# Designing a minibinder for a SWIM-type domain-containing protein

The target is a SWIM-type domain-containing protein from Cytophagales, possibly one domain of a larger chain. Its site combines helices rich in phenylalanine and methionine with strands, loops and scattered charged residues.

Target sequence: MLPFPNFEQVIDTKILSAGYRYYAYQHIIEITLKDIGEWVAKVKGSQIYDVEIKLGNGYVEYFKCDCADGSLGEVCKHVVAVLYHIRESQMQTREDFAAFNTEVQTMLKDIPKEDMEAFMVSFASQNKNFREKLMAEFGE

The binder has 69 residues and meets the site with two helices.

Starting sequence: QKKKKTEDEEMFYEFFKALFGFLRKYWKRKRAKMIKSGASEEEIQELEKRAQRILQLLNNYIQEFEAQQ

Folding the sequences together gives this model.
Amino acid sequence: MLPFPNFEQVIDTKILSAGYRYYAYQHIIEITLKDIGEWVAKVKGSQIYDVEIKLGNGYVEYFKCDCADGSLGEVCKHVVAVLYHIRESQMQTREDFAAFNTEVQTMLKDIPKEDMEAFMVSFASQNKNFREKLMAEFGE
Amino acid sequence: QKKKKTEDEEMFYEFFKALFGFLRKYWKRKRAKMIKSGASEEEIQELEKRAQRILQLLNNYIQEFEAQQ
């Protein structure tokens, strides 16, 4: 398995260089987090390729690309480009705290109060520490 | 105090996982409703961008906690 974020340690330098250029020159035209650690992307090369990556426990647990090299099961420049993007995105997300606060505020306005209340009650029923903190802060 | 701090970290980890699942389901439903009601492509893309930003923040925290285990 490829380590993440330290995937360069085990990938051919020619593939790394090509992948970094694809990332740096914006060949990734779509990228979406589908579930915890599960990424899908579209990468433009000679055509548009579909890339799937699963990250977990410090590794790339799964990768797939429908390009020629990827169809042979090899790590290709398209997968590498997506790995560079994910790593940079994770670093920048931590540094952009003011934008995070704004997005949380917008999210709270969009979610119906009843749905948020049901979620909070459900989690409190499952987690004693959370239940105790909730009662200490807002309880009578 | 050290044990209390560890318990808090575990609580936040579990909370963020639960919140991730809740928000993902919520936004999936909201997107479906917007499509049925004829929302513009720009409106749907804006929802998706905002949702992805928040889900990626939660994902980063969840994955960092798991990597420290």

All structures here, and the binding outcomes drawn from them, are computed rather than measured. Each trial makes substitutions in the incumbent, the best design so far. Target residues are labelled as such, and all others belong to the binder.

## Trial 1: F22W+Y26I

On helix 1, F22 rests against target I111, D115, M116 and F119. Y26 touches target I111 and P112 and hydrogen-bonds to the backbone of target D110. Note that F22W+Y26I is expected to leave the complex essentially unchanged, so the starting design stays.

W22 keeps the same partners, while I26 loses the hydrogen bond and only grazes target I111 and D115. The tyrosine may be dispensable, unless the larger ring at 22 compensates.

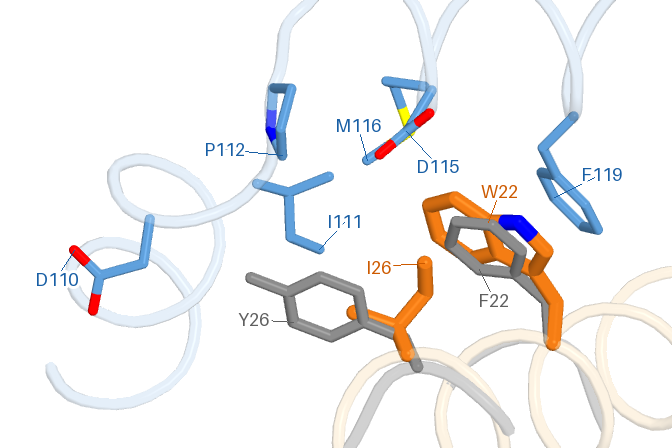
F22W+Y26I beside target D110, I111, D115 and F119, with old side chains gray, new ones orange and target residues blue. Throughout, dashed lines are the polar contacts of just the one model drawn; the text follows the consensus of the predictions, so the two can differ.

## Trial 2: F20V+I62Y

F20 covers target L33, D35 and I36, and I62 on helix 2 also meets target I36. Predicted affinity following F20V+I62Y turns out about the same, and the incumbent stands.

Both new residues touch only target I36, which F16 now reaches too. K17 replaces R24 in a salt bridge to target D35. This reshuffling may offset the smaller valine.

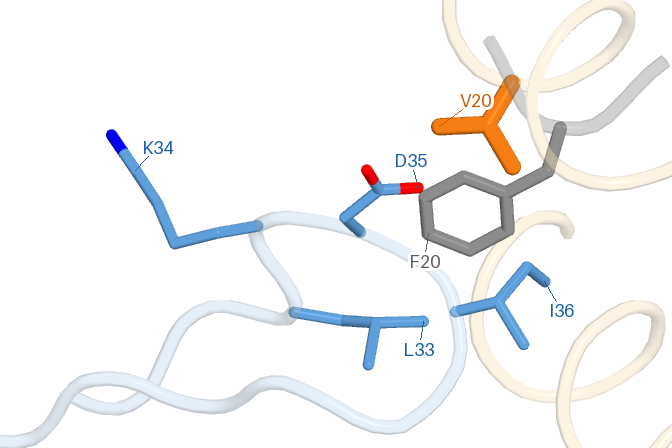
F20V beside target L33, K34, D35 and I36.

## Trial 3: Q63Y+E64D

On helix 2, Q63 touches target L55 and hydrogen-bonds to its backbone, while E64 forms a salt bridge with target R94. Q63Y+E64D is worth a look, because it improves predicted binding and becomes the incumbent.

Y63 lies against target F4, L55, G56 and G58 and hydrogen-bonds to the backbones of target F4 and Y59. D64 keeps the salt bridge. The ring's broader coverage is a plausible cause, though neither substitution is tested alone.

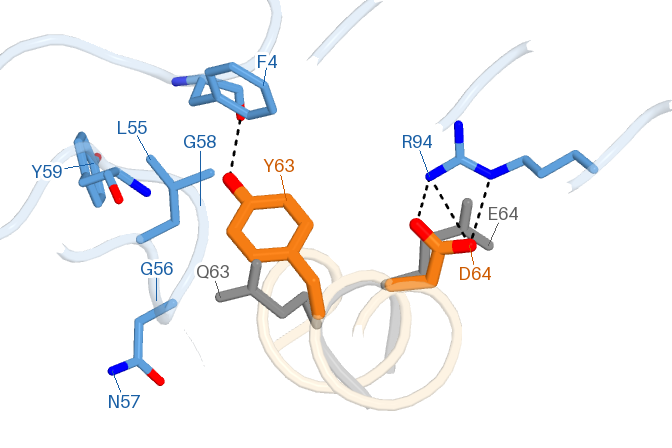
Q63Y+E64D with target F4, L55, G56, G58, Y59 and R94.

## Trial 4: M11H+F15S

On helix 1, M11 contacts target N129, F130 and K133, and F15 nestles among target F119, M120, F123 and F130. M11H+F15S makes predicted binding far weaker and is discarded.

The binder can no longer be placed reliably, so its new contacts are unknown. Putting polar side chains against this largely hydrophobic patch probably removes an anchor, but the two effects cannot be separated.

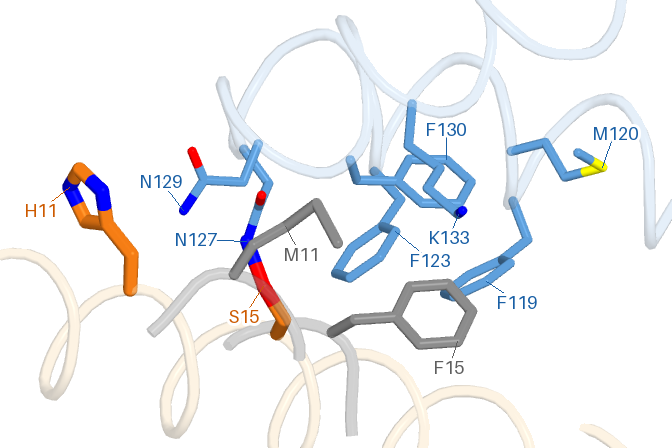
M11H+F15S with target F119, M120, F123, N129, F130 and K133.

## Trial 5: E14R+I54Y

E14 on helix 1 leans on target F123, and I54 on helix 2 meets target M107. Note that E14R+I54Y is expected to weaken the complex, so the incumbent stays.

Both positions keep their partners. Elsewhere, K30 loses a salt bridge to target D110, and Y63 its hydrogen bond to target Y59. The bulky tyrosine or the charge reversal may shift how the binder sits.

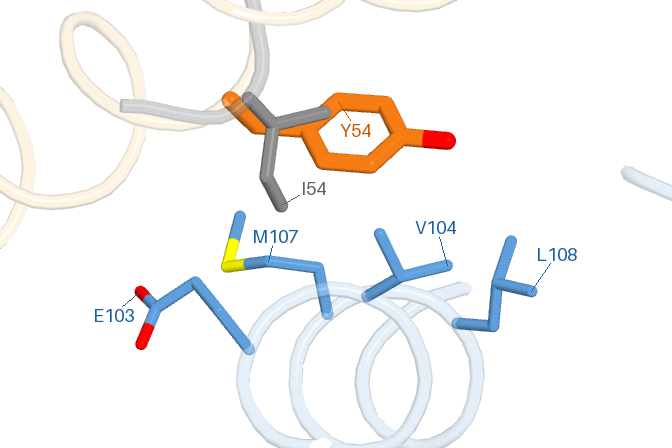
I54Y near target E103, V104, M107 and L108.

## Trial 6: L19I+Q52H

L19 on helix 1 touches target F119. Q52 on helix 2 lies along target T32 and L33, hydrogen-bonding to the latter's backbone. Computed affinity following L19I+Q52H turns out lower, and the pair is dropped.

I19 retains its contact, but H52 loses the hydrogen bond and only brushes target L33. Histidine may be unable to reach the strand as flexible glutamine does.

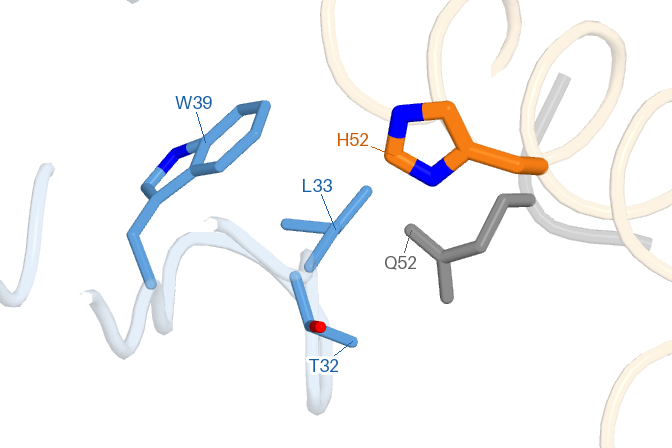
Q52H beside target T32, L33 and W39.

## Trial 7: R53M

R53 on helix 2 forms a salt bridge with target E103. R53M is instructive because it hardly moves predicted binding, leaving the incumbent in place.

M53 contacts target F100 and E103, and R50 now rests on target E103 too. Added packing may balance the lost charge pair.

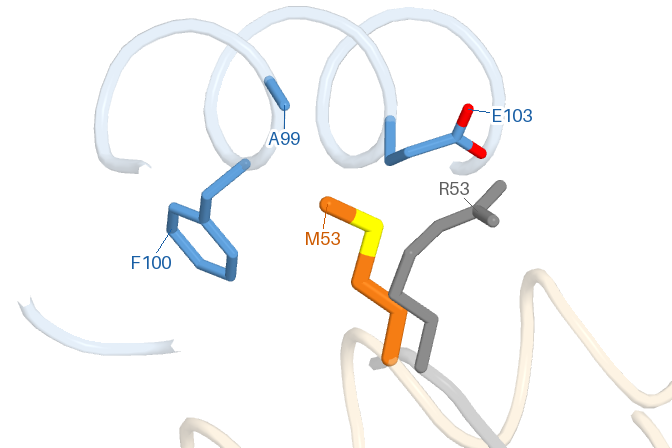
R53M near target A99, F100 and E103.

## Trial 8: L19I

L19, which touches target F119, now changes alone. L19I makes modelled binding no different to speak of and is not kept.

I19 preserves the contact, as suits a similarly sized hydrophobic residue. This points to Q52H as the likely liability in trial 6.

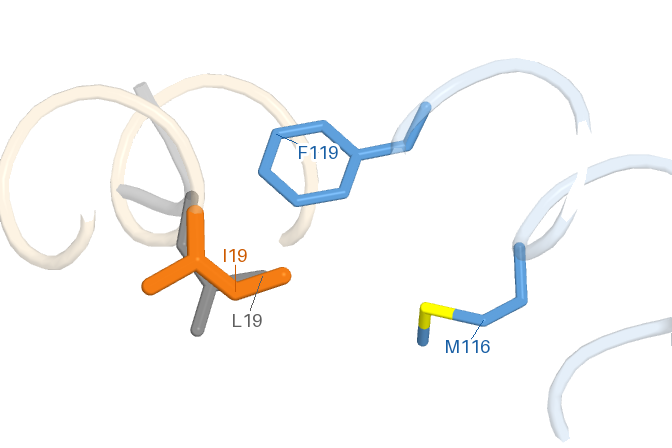
L19I beside target M116 and F119.

## Trial 9: F15W

F15 sits among target F119, M120, F123 and F130. Note that F15W is expected to leave the complex about as stable, so F15 stays.

W15 loses target M120 but keeps the phenylalanines. Read alongside trial 4, this suggests that a large hydrophobic side chain matters more here than its exact shape.

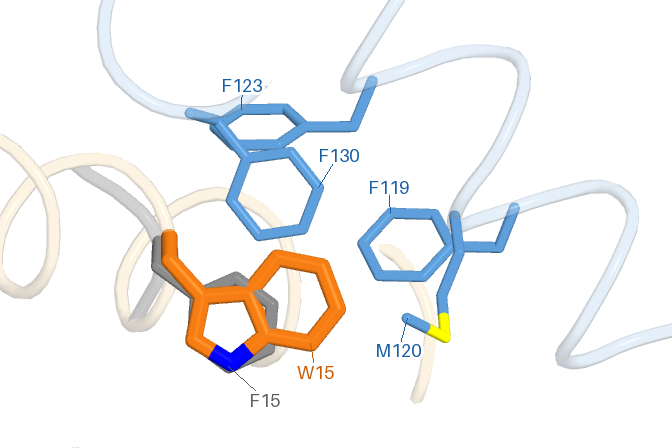
F15W among target F119, M120, F123 and F130.

## Trial 10: L57H

L57 on helix 2 contacts target T93 and F100. Predicted affinity following L57H turns out higher, giving a new incumbent.

H57 keeps both partners. N60 gains a hydrogen bond to the backbone of target Q90, while Y63 loses its bond to target Y59. A polar ring may suit a spot between threonine and phenylalanine, but the contacts do not clearly explain the gain.

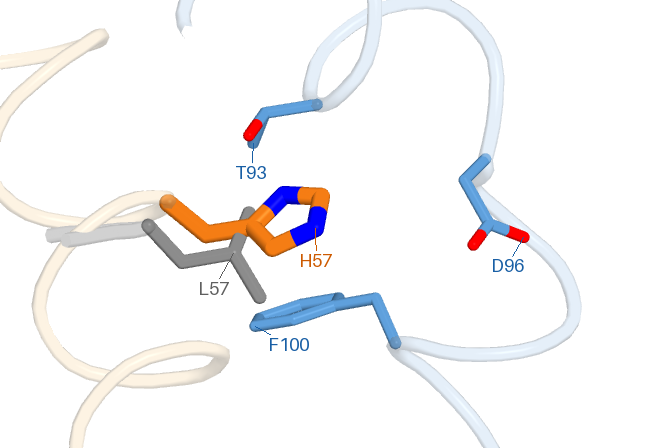
L57H near target T93, D96 and F100.

## Trial 11: F22Y+N60E

F22 touches target I111, D115, M116 and F119, and N60 hydrogen-bonds to the backbone of target Q90. F22Y+N60E deserves attention because it impairs predicted binding. The incumbent stands.

Y22 gains a hydrogen bond to target D115 but loses target M116. E60 touches target Q90 and T93 without the backbone bond, plausibly because a carboxylate lacks asparagine's donor group. Either loss could be responsible.

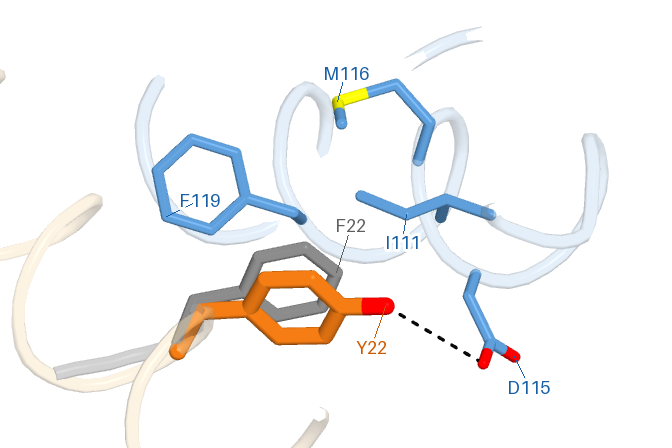
F22Y among target I111, D115, M116 and F119.

## Trial 12: Q56K+N59D

On helix 2, Q56 contacts target L33 and W39 and hydrogen-bonds to target S89. N59 touches target L33 and bonds to the backbone of target G37. Q56K+N59D makes predicted binding stronger, and both are carried forward.

K56 retains only target W39, while D59 keeps the old contacts. Lysine might interact favorably with the tryptophan ring, or steady the helix by pairing with D59. The contacts alone do not explain the improvement.

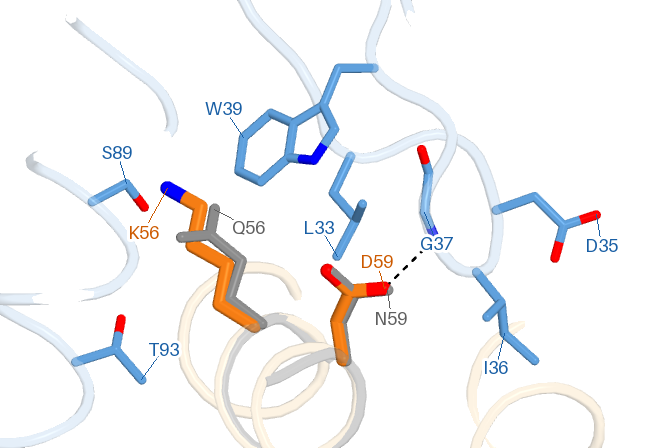
Q56K+N59D with target L33, G37, W39 and S89.

## Trial 13: L19Y+R50Y

L19 meets target F119, while R50 on helix 2 only skims target E103 and T106. Note that L19Y+R50Y is expected to weaken the complex, so neither is kept.

Y19 adds target M116, and Y50 lies against target E103 and M107, hydrogen-bonding to their backbones. These added contacts leave the decline unexplained, though one or both rings may crowd the interface.

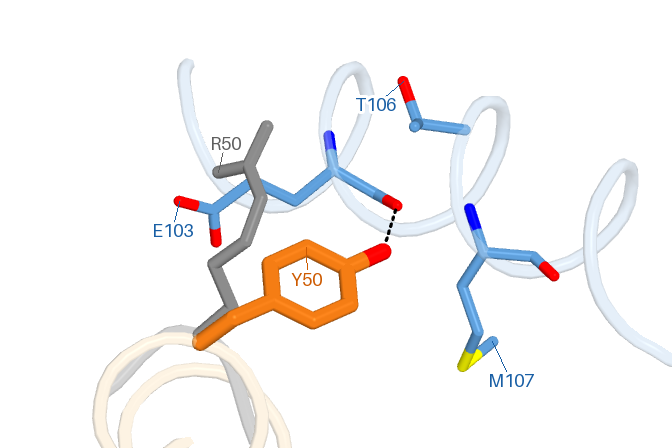
R50Y near target E103, T106 and M107.

## Trial 14: I54V

In the incumbent, I54 touches target F100, E103 and M107. Modelled affinity following I54V turns out roughly unchanged, so I54 stays.

V54 loses target M107, while R50 gains a salt bridge to target E103. A small trim seems tolerable, perhaps helped by that charge pair.

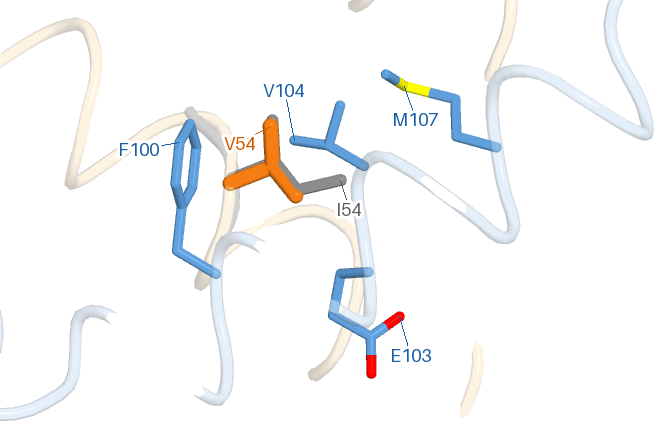
I54V beside target F100, E103, V104 and M107.

## Trial 15: R50G

R50 makes only glancing contact with target E103 and T106. R50G is worth a look, because removing a whole side chain scarcely moves predicted binding. The incumbent remains.

G50 just reaches target E103, and Y26 loses its bond to the backbone of target D110. The arginine apparently contributes little.

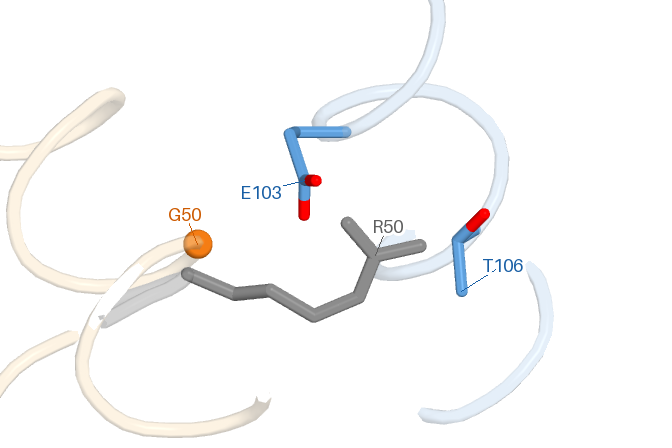
R50G near target E103 and T106.

## Trial 16: E7K+R50G

E7 on helix 1 hydrogen-bonds through its backbone to target N129, and R50 grazes target E103 and T106. E7K+R50G makes computed binding little different and is not adopted.

K7 rests against target N129 without the hydrogen bond, and G50 behaves as before. Since R50G alone is neutral, the charge at position 7 probably matters little.

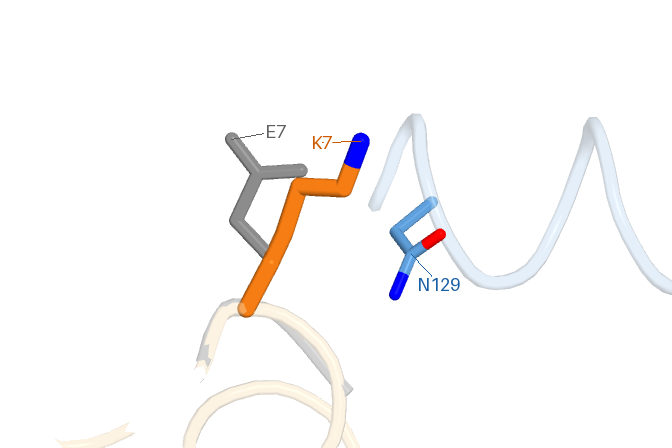
E7K beside target N129.

## The final design: Q56K+L57H+N59D+Q63Y+E64D

The best design overall comes from trial 12. It is predicted to bind far better than the start, with a confidently modelled interface.

Final sequence: QKKKKTEDEEMFYEFFKALFGFLRKYWKRKRAKMIKSGASEEEIQELEKRAQRILKHLDNYIYDFEAQQ

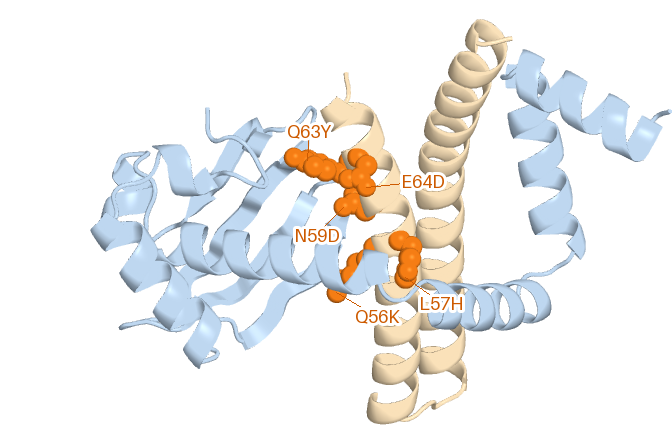
The final complex, with the target pale blue, the binder pale orange and the side chains of Q56K+L57H+N59D+Q63Y+E64D as orange spheres.

## What this target wants from a binder

On helix 1, the predictions favor a hydrophobic face of M11, F15, L19 and F22 against the patch around target F119, F123 and F130. Tryptophan at 15 and isoleucine at 19 are tolerated.

On helix 2, they favor more polar chemistry. Q52, D59 and N60 hydrogen-bond to the target's backbone, K56 meets target W39, and H57 sits by target T93 and F100. Y63 spreads across target F4 and L55, while acidic D64 pairs with target R94. Only H57 shows a benefit in isolation, since the other retained substitutions arrive in pairs. Position 54 suits a modest aliphatic side chain, and positions 7, 50 and 53 seem not to need their original charges.

Above all, the predictions argue against making positions 11 and 15 polar together. More tentatively, they disfavor losing the bonds to the target's backbone from 52 and 60, and placing bulky tyrosines at 19, 50 or 54, all changes seen only in paired substitutions.